# Substitutions in a minibinder against a TIGR02647 family protein

The target is a TIGR02647 family protein from Alphaproteobacteria.

Target sequence: MSHADRELLTALAAMCAQYLENDGVLDHQCMSAGEKAVRVLIQHGLVTPSARGGAWTDAGRAVLRDA

Starting binder sequence: SLRRAMENFLRLVRRIMRTSSPEVARKIRPHLDKALKVAEEVTKELARLYAKGSSPENLRKINETTAKGLSAMIQLLTDTYNIPQEARAAQ

Here is the predicted structure of the unmutated complex.
Amino acid sequence: MSHADRELLTALAAMCAQYLENDGVLDHQCMSAGEKAVRVLIQHGLVTPSARGGAWTDAGRAVLRDA
Amino acid sequence: SLRRAMENFLRLVRRIMRTSSPEVARKIRPHLDKALKVAEEVTKELARLYAKGSSPENLRKINETTAKGLSAMIQLLTDTYNIPQEARAAQ
Repeated sequence: MSHADRELLTALAAMCAQYLENDGVLDHQCMSAGEKAVRVLIQHGLVTPSARGGAWTDAGRAVLRDA
Repeated sequence: SLRRAMENFLRLVRRIMRTSSPEVARKIRPHLDKALKVAEEVTKELARLYAKGSSPENLRKINETTAKGLSAMIQLLTDTYNIPQEARAAQ
């Protein structure tokens, strides 16, 4: 994973945490771009999928702490 | 503020384009252009709405316009990330 890819993934996680998250659960249904964004986070193991989007994994929480 | 956040994300993608191969930059460009247009539209509309005061109807319009800006930034970051890793790694 390149430095640029790490920067993009971190920025995406931070945006999703700030704007899609409610009580530790990402809800991609409240924003049209959210589904694709959450899918990327799931693909990289930062989010565990659920019916409404997903929940942060330990890896996801670590990325957010270092962001 | 939303304006500052949008500027930061646009700057990040612009920097990635400048440090990418011409092939990768060409693939990113349409996503950046689309996001720039939305950011400009959102900035103008928010300025207009804030000048109108804080009625409940106006606040709802501010929230909707803000969400449009955030959605565009999320889409830009996602689309830029999804450009094939192989092409970006070649830079």

All structures and binding changes are computed from a model of the interface, and none is measured.

## 1. I16V/Y81Q

In the starting design, which is the initial reference, binder I16 rests against target A4 and L8. Binder Y81 lies across target D5, L8, L9 and V40 and hydrogen-bonds to H44. The variant is predicted to bind more weakly and is set aside.

V16 reaches only A4, and binder T80 also loses L8. Q81 touches target L8, L9, L12 and V40, bonding to the L8 backbone instead of H44. Thinner nonpolar cover around L8 is a plausible cause.

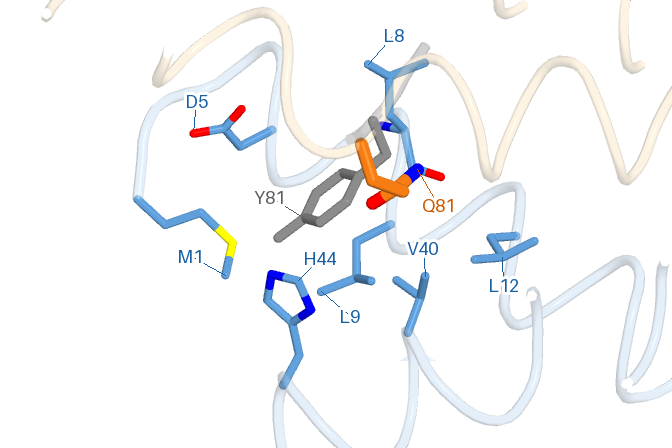
Y81Q near target L8, L9, V40 and H44, with the old side chain gray, the new one orange and target residues blue. Each close-up shows one of several predicted models, with close polar atoms joined by dashes; the text follows the consensus of the predictions, so the two can differ.

## 2. I16S/T78D

Binder I16 covers target A4 and L8, while binder T78, on helix 3, leans on target K36. Computed binding goes down sharply, and the model finds no reliable placement for the binder. Serine removes hydrophobic surface, and aspartate may be costly to bury even beside a lysine. Neither is kept.

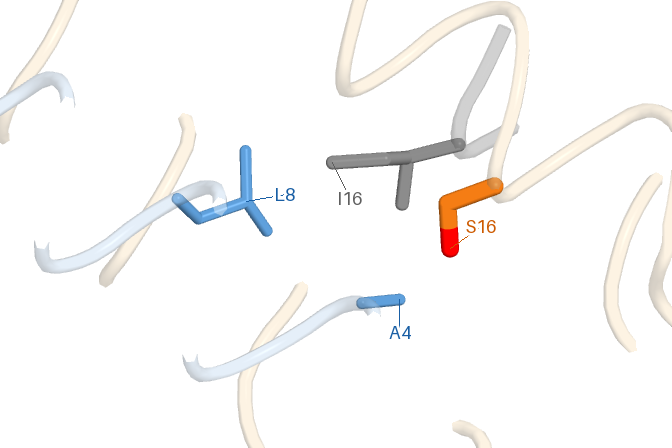
I16S beside target A4 and L8.

## 3. Q75I

Binder Q75, on helix 3, only grazes target A33. Predicted binding is essentially unchanged, so the reference stands. I75 settles against A33, but the hydrogen bond from binder S71 to target S32 disappears. These effects may cancel, or both may be small.

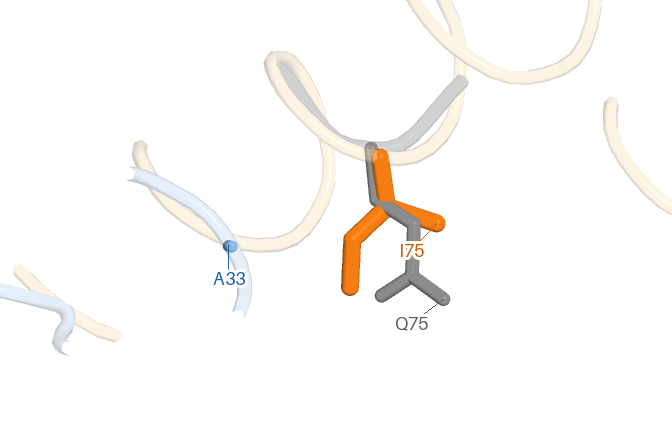
Q75I beside target A33.

## 4. T78Q/Y81H

Binder T78 contacts target K36, and binder Y81 spans target D5, L8, L9, V40 and H44. Computed binding goes down, and the pair is dropped.

Q78 merely brushes K36 and V40, as H81 does H44. The binder shifts: its L2 meets target Y19 and its I74 trades target M15 for A37, while its L70 and S71 lose target M31 and S32. Polar side chains here appear to anchor helix 3 poorly on a largely nonpolar patch.

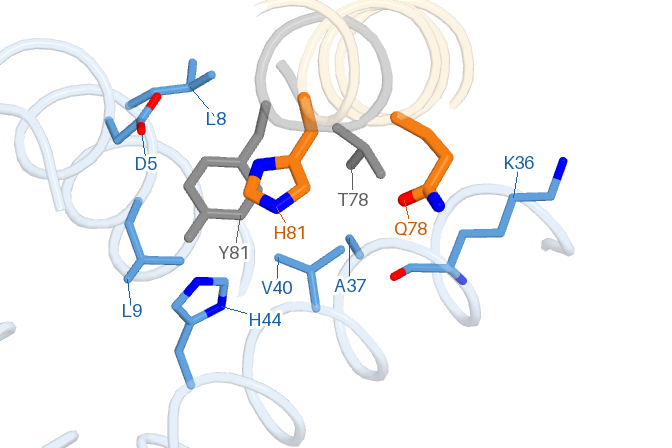
T78Q/Y81H with target L8, L9, K36, V40 and H44.

## 5. S71I/T78E

Binder S71 touches target M31 and hydrogen-bonds to S32, both in a loop, while binder T78 meets target K36. The variant is predicted to bind far more weakly and is not retained. No dependable complex emerges, so there are no contacts to explain the result. Loss of the serine hydroxyl and a partly buried glutamate are both possible causes.

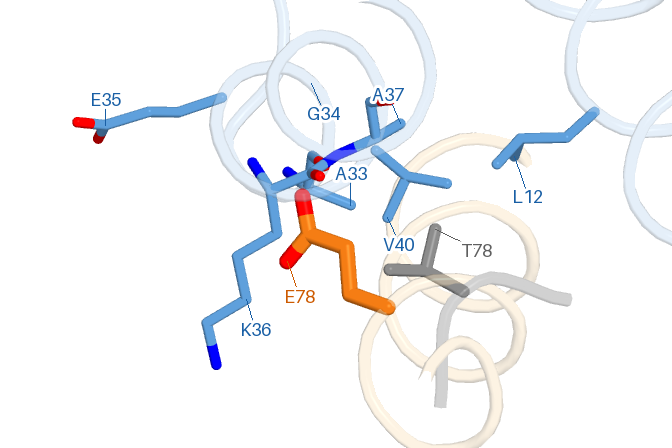
T78E, overlaid on the reference pose, near target E35, K36, A37 and V40.

## 6. R15H/L77W

On helix 1, binder R15 forms a salt bridge with target E7. On helix 3, binder L77 sits against target A11 and L12. Computed binding goes down steeply, leaving the binder's position uncertain and the reference unchanged. Histidine, shorter and mostly neutral, probably cannot sustain the bridge, and tryptophan may be too bulky to lie against the target helix.

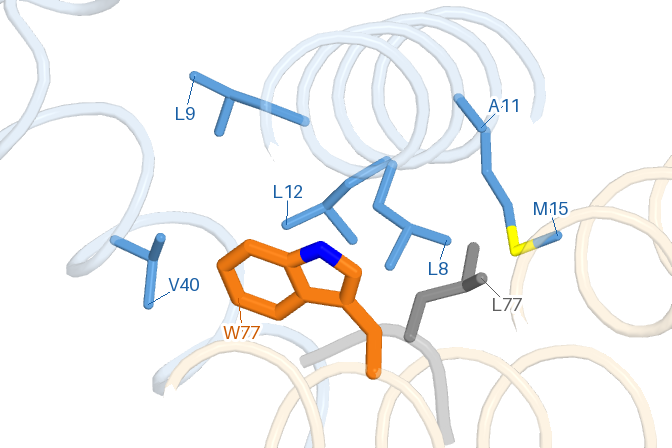
L77W among target L8, A11, L12 and M15.

## 7. I16L/T80K

Binder I16 and T80 approach target L8 from different helices, and I16 also meets target A4. The model predicts much weaker binding and yields no trustworthy arrangement, so both substitutions are discarded. Lysine would bring a charge close to hydrophobic L8, although the altered branching at position 16 could also matter.

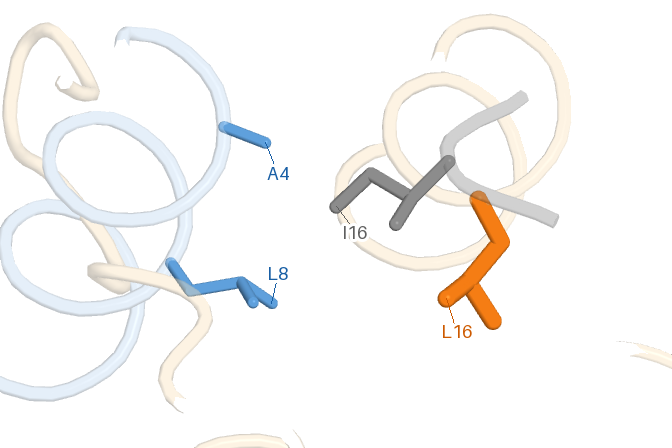
I16L, overlaid on the reference pose, with target A4 and L8.

## 8. L12K/R15Y

Binder L12 lies against target E7, the salt-bridge partner of binder R15. This variant is predicted to bind more weakly and is not carried forward.

K12 takes over the bridge and touches target A11, whereas Y15 finds no lasting contact. Binder S71 also loses its bond to target S32. The relocated charge apparently does not make up for the original leucine and arginine together.

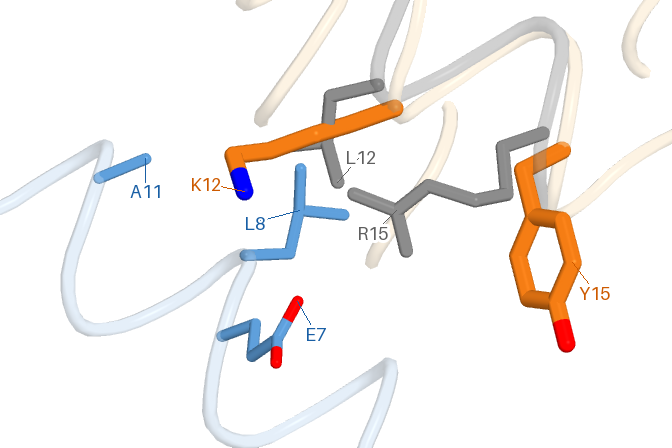
L12K/R15Y with target E7, L8 and A11.

## 9. T78I/Y81L

Binder T78 touches target K36, and binder Y81 covers target D5, L8, L9 and V40 while bonding to H44. Computed binding goes up, and the variant becomes the reference.

I78 contacts both K36 and V40, L81 keeps D5, L8 and L9, and binder I74 gains target A37. The H44 bond and the salt bridge from binder R88 to target D5 are lost. Aliphatic side chains seem to fit this surface well enough to outweigh those polar interactions, although the two substitutions cannot be credited separately.

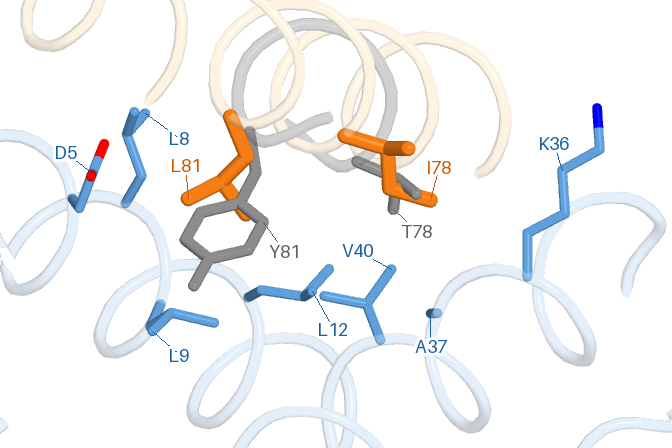
T78I/Y81L against target D5, L8, L9, K36 and V40.

## 10. I74M

Binder I74, on helix 3, contacts target M15, A33 and A37. With methionine, the binder is predicted to bind more tightly, and I74M joins the reference.

M74 keeps M15 and A33, gives up A37, and extends to target L12, L20 and M31. The bridge from binder R88 to target D5 returns. A longer, flexible, unbranched side chain probably reaches further into this hydrophobic pocket.

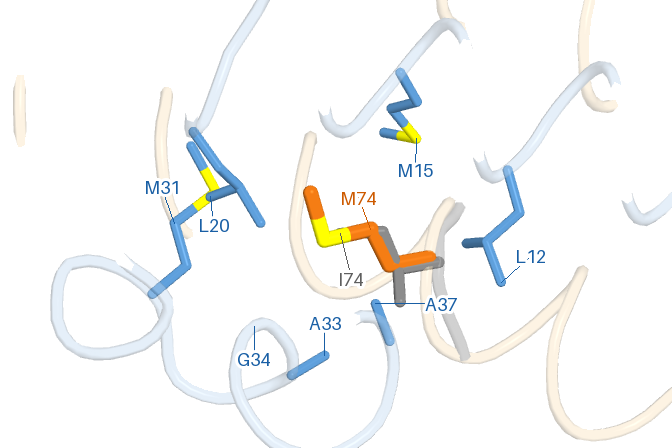
I74M among target L12, M15, L20, M31 and A33.

## 11. S71R

In the current reference, binder S71 hydrogen-bonds to both the backbone and the side chain of target S32. Computed binding goes down, so serine stays. R71 lies against target A33 without either bond, and binder L12 gains target L8. Arginine is likely too long to reproduce the close polar fit to the loop.

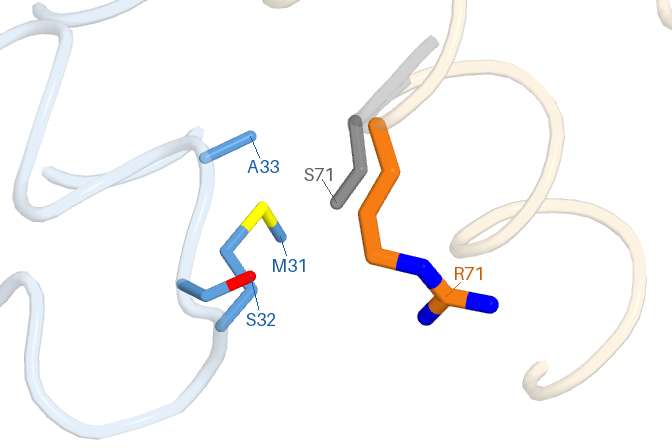
S71R beside target M31, S32 and A33.

## 12. L70I/M74I

Binder L70 touches target M15, Y19 and M31, and binder M74 reaches target L12, M15, L20, M31 and A33. The pair is predicted to bind more weakly and is rejected.

I70 keeps the same partners, while I74 loses L20 and M31 and picks up target A37. Shallower filling of the pocket would agree with variant 10, though a cost at position 70 is not excluded.

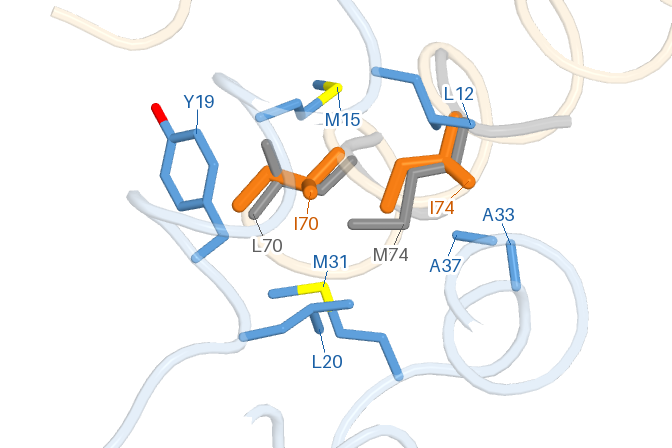
L70I/M74I with target M15, Y19, L20, M31 and A37.

## 13. A5V/Q85H

Binder A5, on helix 1, skims target Y19, and binder Q85, in a loop, skims target S2 and D5. Computed binding holds about level, and the reference is retained. V5 and H85 remain in marginal contact with Y19 and S2, respectively, and binder R88 loses its bridge to D5. These peripheral interactions seem to contribute little.

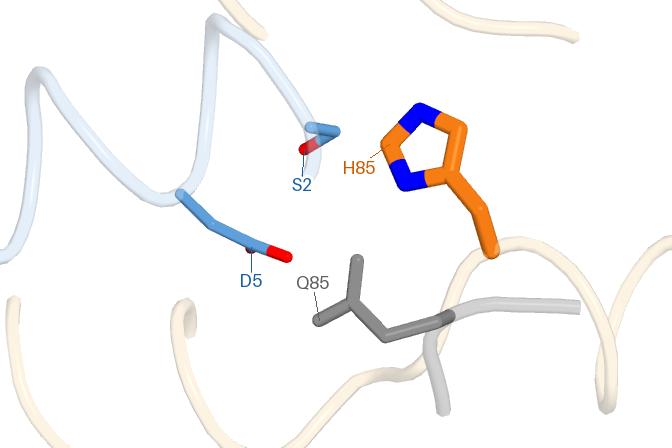
Q85H near target S2 and D5.

## 14. M74Y/L81I

Binder M74 occupies the pocket around target M15 and L20, and binder L81 covers target D5, L8 and L9. The variant is predicted to bind much more weakly and is dropped.

Y74 adds target C16, G34 and A37, while I81 exchanges D5 for target L12 and V40. Hydrogen bonds from binder S71 to target S32 and from binder Q75 to target K36 are lost. Despite its wider contacts, the rigid ring may crowd the pocket and disturb its neighbors, and I81 may share the cost.

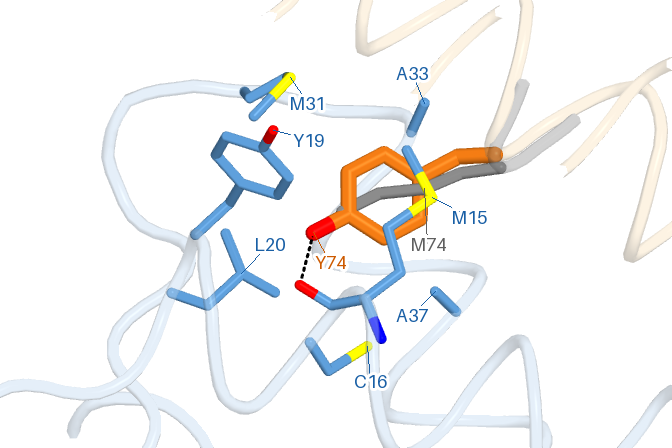
M74Y among target M15, C16, L20, M31 and A37.

## 15. S71L

Binder S71 holds the target loop through its hydrogen bonds to S32. With leucine, computed binding goes down, and the reference stands.

L71 contacts target M31 and A33 but has no hydroxyl to offer S32. Binder M74 loses target L12, and binder Q75 loses its bond to target K36. As with arginine, extra bulk appears to be a poor exchange for a small polar group.

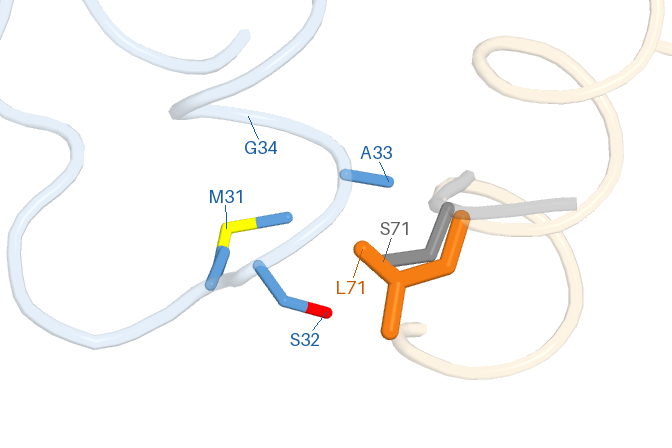
S71L with target M31, S32, A33 and G34.

## 16. F9V/L70V

Binder F9, on helix 1, lies over target A11 and M15, and binder L70 meets target M15, Y19 and M31. The variant is predicted to bind more tightly and becomes the reference.

V9 retains only M15, while V70 keeps the partners of leucine. Binder L12 gains target L8, binder M74 trades target M31 for A37, and binder R88 loses its bridge to target D5. Smaller side chains may let the helices seat more closely, but the contacts do not clearly explain the gain.

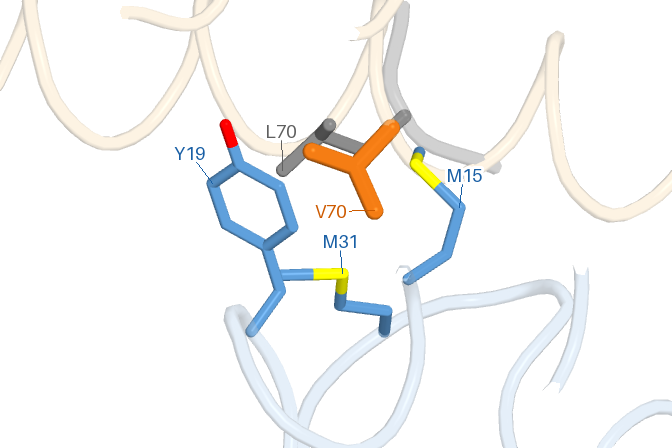
L70V against target M15, Y19 and M31.

## 17. V70Y/L77F

Binder V70 contacts target M15, Y19 and M31, and binder L77 contacts target A11 and L12. Computed binding goes down by a wide margin, and neither substitution is kept.

Y70 hydrogen-bonds to Y19 but leaves M15, and F77 adds target L8. Binder V9 also loses M15, and binder S71 loses its bond to the target S32 backbone. One or both rings probably prop the surfaces apart.

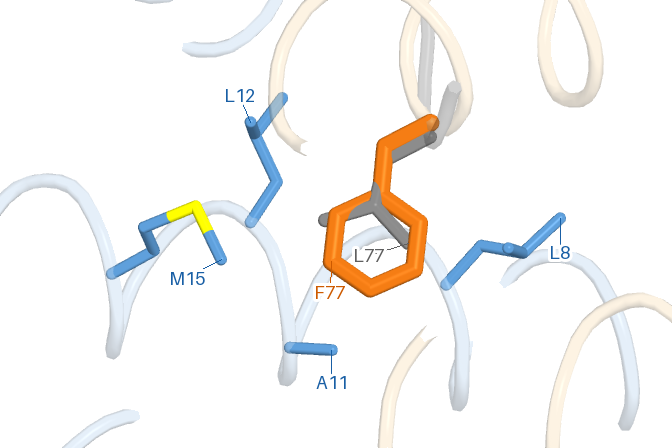
L77F with target L8, A11, L12 and M15.

## The final design and what the predictions favor

The best design is variant 16, which carries F9V/L70V/I74M/T78I/Y81L and is predicted to bind far more tightly than the start.

Final binder sequence: SLRRAMENVLRLVRRIMRTSSPEVARKIRPHLDKALKVAEEVTKELARLYAKGSSPENLRKINETTAKGVSAMMQLLIDTLNIPQEARAAQ

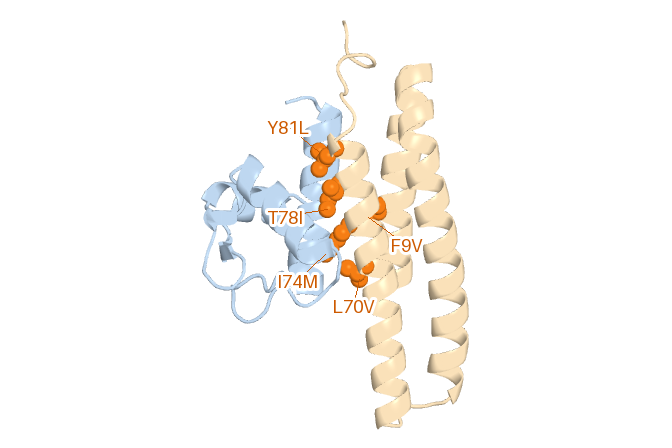
The final complex, with the target pale blue, the binder pale orange and side chains that differ from the start as orange spheres.

The predictions favor a largely aliphatic face on binder helix 3. At its center, flexible M74 fills the pocket formed by target L12, M15, C16, L20, A33 and A37, and it is the only gain traced to a single substitution. Binder I78 and L81 are favored together over target L8, L9, K36 and V40, as are binder V9 and V70 around target M15. Binder L12, I16, M73, L77 and T80 complete the cover of the target helix.

Among polar contacts, the predictions favor a small serine at binder position 71, bonded to target S32, and are consistent with keeping binder R15 opposite target E7. The hydrogen bond to target H44 and the salt bridge to target D5 appear dispensable.

The model disfavors large side chains at binder position 71. On the less direct evidence of paired substitutions, it also disfavors aromatic rings at 70, 74 and 77, acids or glutamine at 78, lysine at 80, glutamine or histidine at 81, and replacement of I16. Close fit by modestly sized nonpolar side chains appears to count for more on this target than added bulk.